The target was a DUF4222 domain-containing protein from Enterobacteriaceae, possibly a single domain of it.

Target sequence: MSHPITTENQIKPLDIDYRDPRGVIVHVTGWNRDKQQVYFTRQNYPHECMQPVWKFQNYFRRVGE

Starting binder sequence: DNNLPPLNVNVTVKVKVDLLPDTQIIVPLPQGVVVFIRLKDDGSVEVTARDPYGRQATLTVRRGRTVTVRKNGIDITATRDKDERVTLNLRVD

All structures and binding outcomes here were computed, and none came from measurement.

## Variant 1: I25S

The mutation I25S, in strand 2 of the binder, ranked about the same as its parent, the starting design. It exchanged a branched hydrophobic side chain for a small polar one. Neither binder could be placed reliably on the target, so there were no contacts to compare, and the mutation was dropped.

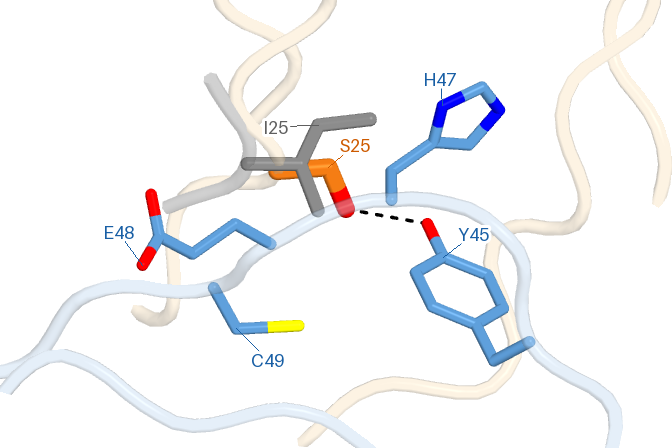
Binder mutation I25S, with the old side chain in gray, the new one in orange, and target residues Y45, H47, E48 and C49 in blue. Each close-up shows one of several predicted models, with close polar atoms joined by dashes; the text goes by what most predictions agree on, which may be fewer bonds.

## Variant 2: V15I and R50I

Combining V15I in strand 1 with R50I in strand 4 left the ranking essentially unchanged. Whereas the parent had no dependable contacts, the slightly larger I15 rested against target H47. Binder I50, now without the arginine's charge, made no consistent contact. Neither mutation was kept.

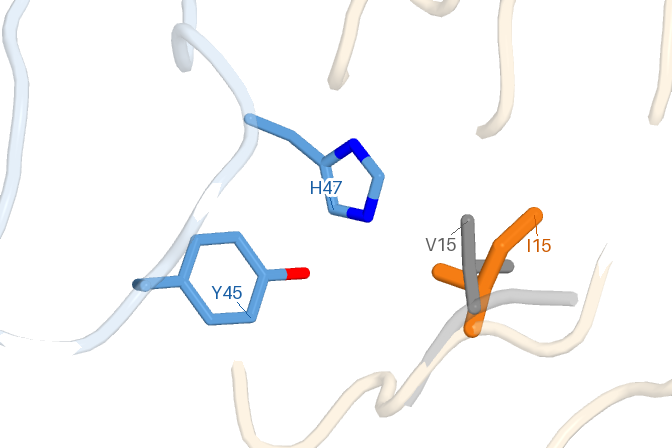
Binder mutation V15I with target Y45 and H47.

## Variant 3: P28Q

The calculation neither favored nor disfavored P28Q in strand 2. A flexible amide replaced the rigid proline, which had no defined contacts, but it only grazed target E48. That was apparently too little to matter, and the parent was retained.

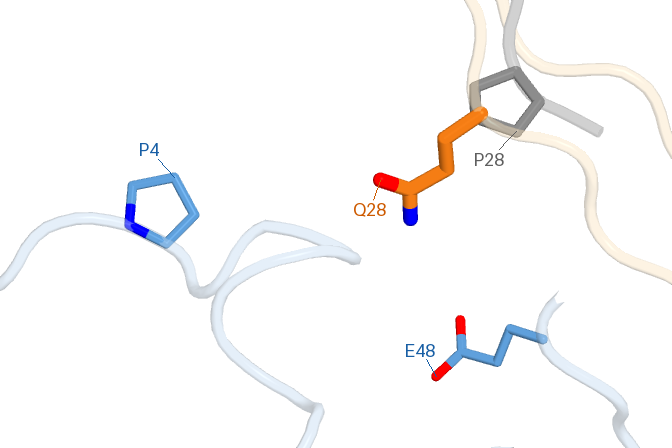
Binder mutation P28Q with target P4 and E48.

## Variant 4: F36L

F36L, in strand 3, ranked level with the parent. The aromatic ring had no established partner on the target, and the smaller aliphatic leucine found no lasting one. The mutation was set aside.

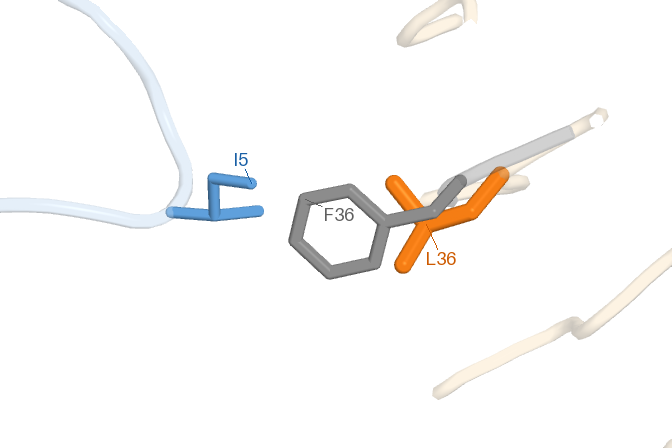
Binder mutation F36L with target I5.

## Variant 5: L20K and D41K

The loop mutations L20K and D41K together ranked lower than the parent and were discarded. One put a charge in place of a hydrophobic side chain and the other reversed a charge, making the binder more positive. Its placement was uncertain both before and after, so contacts did not explain the decline, and neither lysine could be singled out.

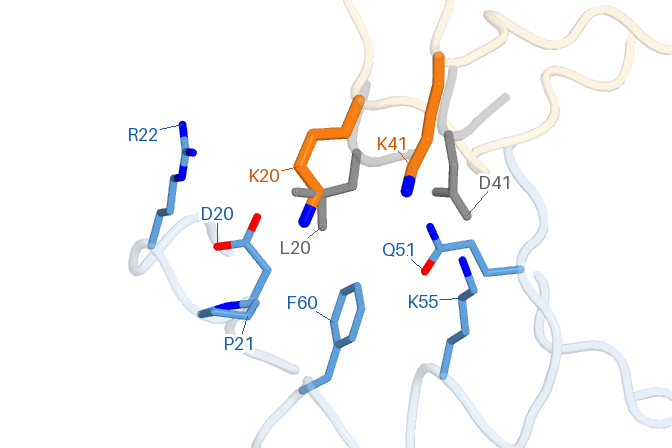
Binder mutations L20K and D41K with target D20, P21, R22, Q51, K55 and F60.

## Variant 6: F36M

With F36M in strand 3, the ranking stayed about where it was. Methionine is hydrophobic and more flexible than phenylalanine, but like leucine at this position it did not engage the target consistently. The binder kept F36.

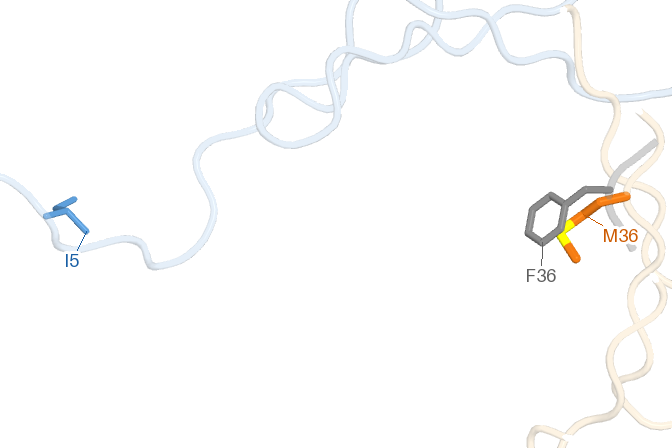
Binder mutation F36M with target I5.

## Variant 7: F36Y

The calculation was indifferent to F36Y, which added a hydroxyl to the same strand 3 ring. The binding arrangement remained unresolved, and the mutation was not adopted. The similar results for leucine, methionine and tyrosine suggested that binder position 36 was not what limited this parent.

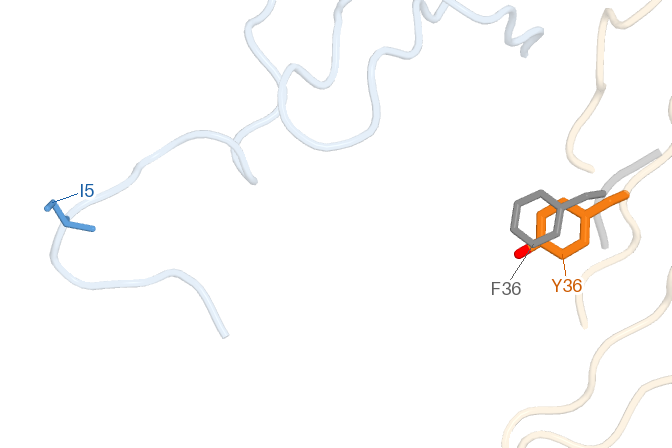
Binder mutation F36Y with target I5.

## Variant 8: I25F and I26L

I25F and I26L, at adjacent positions in strand 2, were disfavored as a pair and were not kept. Both preserved hydrophobic character but removed β-branched side chains, which generally suit strands. A less stable strand was one possible cause, although neither parent nor variant gave reliable contacts to account for the result.

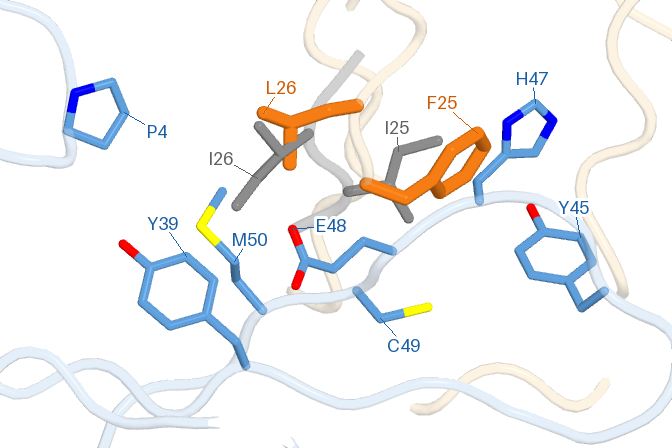
Binder mutations I25F and I26L with target P4, Y39, Y45, H47, E48, C49 and M50.

## Variant 9: R50E

The charge reversal R50E, in strand 4, ranked on a par with the parent. The binder still had no well-defined position on the target. Together with the variant containing R50I, this suggested that the charge at binder position 50 mattered little in this background. The arginine stayed.

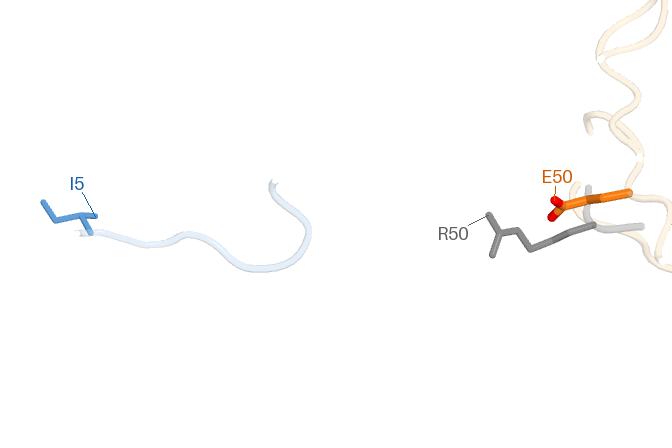
Binder mutation R50E with target I5.

## Variant 10: T23S and I25E

A variant carrying T23S in the loop before strand 2 and I25E within that strand ranked lower. The mutations removed a methyl group and replaced a hydrophobic side chain with an acid. With no trustworthy placement for either binder, the decline could not be traced to a contact or to either mutation, and both were rejected.

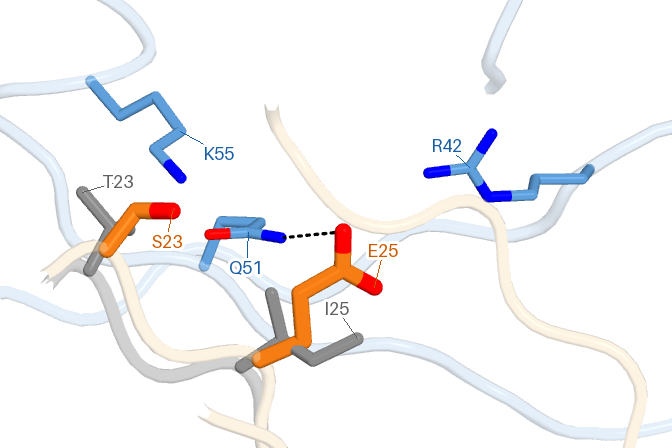
Binder mutations I25E and T23S, with the old binder superimposed on the new pose, and target R42, Q51 and K55.

## Variant 11: I25F and R50K

The calculation disfavored I25F in strand 2 combined with the conservative R50K in strand 4. Contacts again offered no explanation, because the complex remained poorly defined. Both variants containing I25F had ranked lower, which cast suspicion on the bulky ring, but that mutation was never tested alone. The starting design remained the parent.

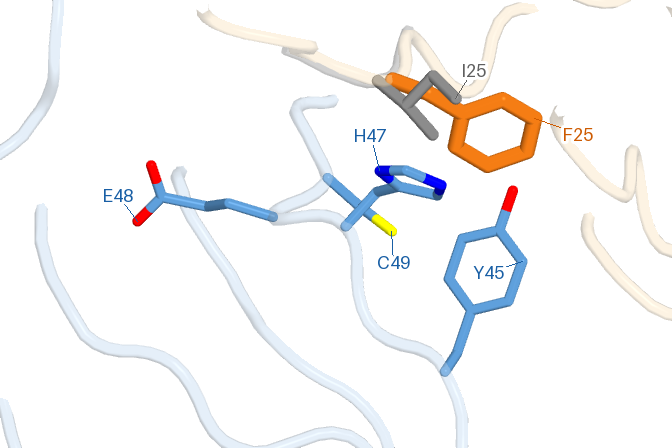
Binder mutation I25F with target Y45, H47, E48 and C49.

## Variant 12: L20F

L20F, in the loop between strands 1 and 2, ranked higher and became the new parent. The leucine-containing binder had lacked a reliable placement, whereas F20 packed against target D20, P21, K55, Y59 and F60.

A phenyl ring offers a broad, rigid face that suits proline and aromatic rings, as well as the aliphatic part of a lysine. It probably covered this patch better than leucine could and so helped settle the binder at one site. Because it was the only mutation, the improvement could be assigned to it.

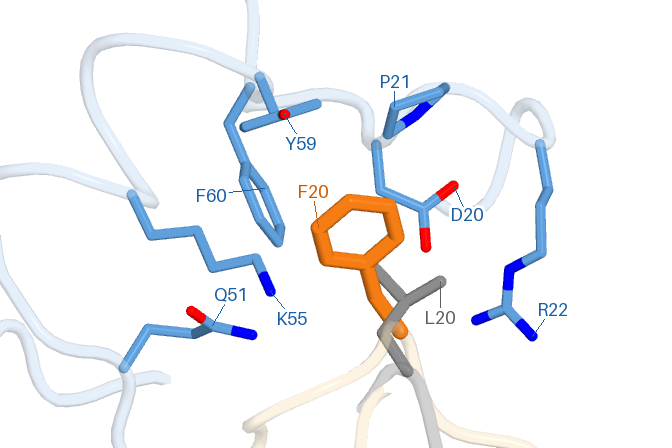
Binder mutation L20F with target D20, P21, R22, Q51, K55, Y59 and F60.

## Variant 13: K14T and L19I

Adding K14T in strand 1 and L19I in the following loop made no appreciable difference to the ranking. Binder K14 had brushed target H47, and T14 made no persistent contact. Binder L19 had packed against target Y45, whereas I19 only skimmed target R22, R42 and Y45.

Elsewhere, binder D18 gained a salt bridge to target R22, and binder T23 gained packing against target Q51. These gains may have offset the looser fit at binder position 19. Neither mutation was carried forward.

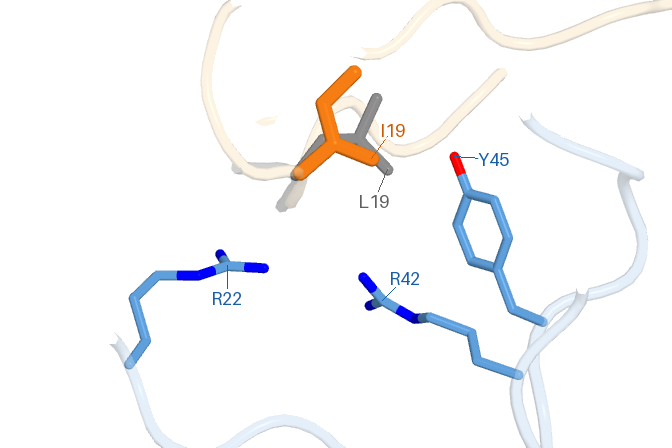
Binder mutation L19I with target R22, R42 and Y45.

## Variant 14: F20D and Q24D

F20D in the loop and Q24D in strand 2 together ranked far lower than the parent and were discarded. Binder F20 had lain against target D20, P21, K55, Y59 and F60, while binder Q24 had packed against target M50 and shared a backbone hydrogen bond with it. With the aspartates, the binder could no longer be placed with confidence.

A small carboxylate at binder position 20 would lose the ring's packing and might be repelled by target D20. Aspartate is also a poor strand former, which could have disturbed the backbone pairing at binder position 24. The variant did not separate these effects.

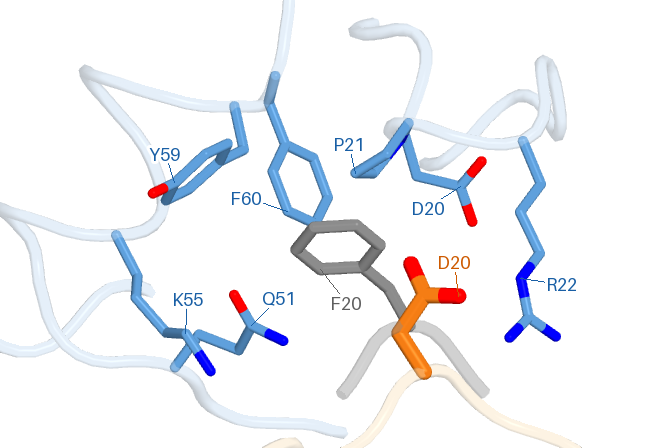
Binder mutation F20D with target D20, P21, R22, Q51, K55, Y59 and F60.

## Variant 15: Q24Y and V34I

Q24Y in strand 2 and V34I in strand 3 were jointly favored by the calculation, and both joined L20F in the parent. Like the glutamine before it, binder Y24 packed against target M50 and formed a backbone-to-backbone hydrogen bond with it. Binder position 34 had no regular contact with the target as either valine or isoleucine.

New packing appeared nearby, between binder T23 and target Q51 and between binder I26 and target E48. Tyrosine suits strands and its ring is a good partner for methionine, so it may have seated strand 2 more closely. An indirect contribution from I34 through the binder's fold could not be excluded.

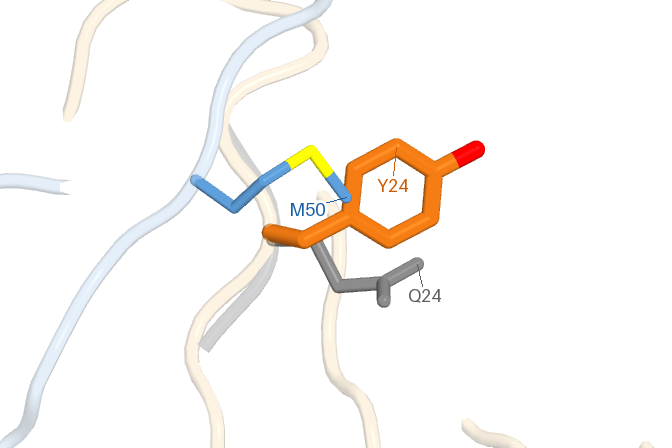
Binder mutation Q24Y with target M50.

## Variant 16: L19Y and N89D

With L19Y in the loop and N89D in strand 8, the variant ranked higher than the parent, and both mutations were kept. In the parent, binder L19 had packed against target R42, Y45 and C49. Y19 instead lay against target D20, F40, R42 and F60 and formed a hydrogen bond to target D20. Binder position 89 made no sustained contact before or after.

The neighboring contacts also shifted. Binder F20 gave up target K55, Y59 and F60 and gained target R22, while the backbone of binder P21 gained a hydrogen bond to target K55. Tyrosine plausibly suited this mixed aromatic and charged surface by supplying both a ring and a polar group. The contacts pointed to L19Y as the likelier cause, but it was not tested apart from N89D.

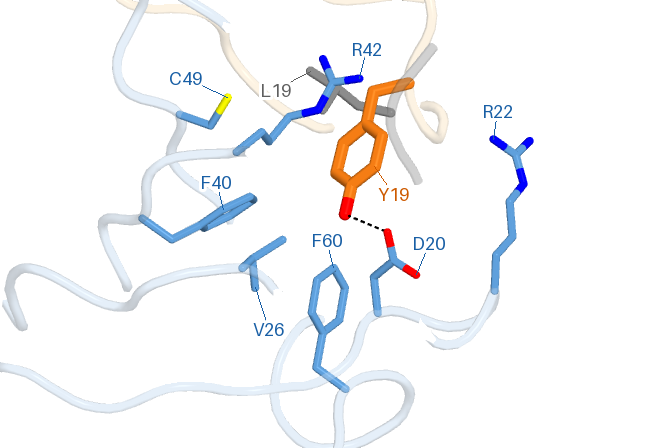
Binder mutation L19Y with target D20, R22, V26, F40, R42, C49 and F60.

## Final design

Variant 16 was the best design overall. It carried L19Y, L20F, Q24Y, V34I and N89D, ranked far higher than the starting design, and had a confidently predicted interface.

Final binder sequence: DNNLPPLNVNVTVKVKVDYFPDTYIIVPLPQGVIVFIRLKDDGSVEVTARDPYGRQATLTVRRGRTVTVRKNGIDITATRDKDERVTLDLRVD

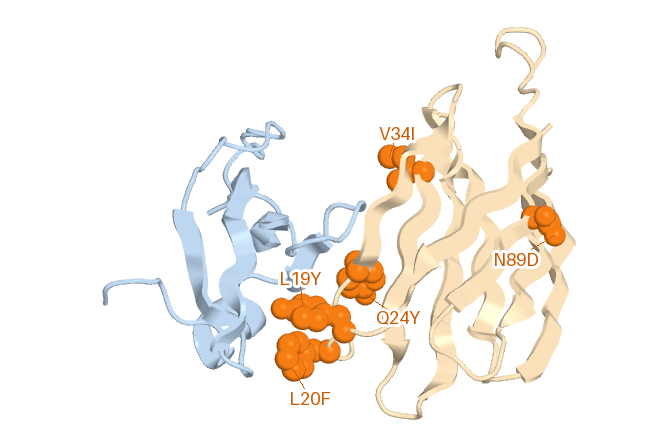
The whole final complex, with the target in pale blue, the binder in pale orange, and side chains that differ from the start as orange spheres.

## Predicted preferences of the target

The predictions favored an interface built mainly from binder positions 18 to 27, a loop followed by a strand. In the loop, they preferred aromatic side chains: phenylalanine at position 20, which ended against target D20, P21 and R22, and tyrosine at position 19, which reached target F40, R42 and F60 and hydrogen-bonded to target D20. Of the retained mutations, only L20F was shown to help on its own.

Polar contacts surrounded these rings. The acidic binder residues D18 and D22 formed salt bridges with target R42 and K55, respectively. Binder T23 packed against target C49 and Q51 and hydrogen-bonded to the latter, and the backbones of binder K16 and P21 bonded to target Y45 and K55. None of these binder positions was tested individually.

Along strand 2, the models favored hydrophobic or aromatic residues compatible with backbone pairing. Binder Y24 and I26 paired with target M50 and E48 and packed against target M50 and Y39, respectively. The β-branched binder residues I25 and V27 covered target H47, with I25 also meeting target Y45.

The calculation disfavored variants with a charge at binder position 20, aspartate at 24, or glutamate or phenylalanine at 25, although each came with a second mutation. Changes at positions 28, 36 and 50 brought no gain in the starting background. The best predicted binding thus came with an aromatic loop, acids facing the target's basic residues, and an adjoining strand paired with the target's backbone.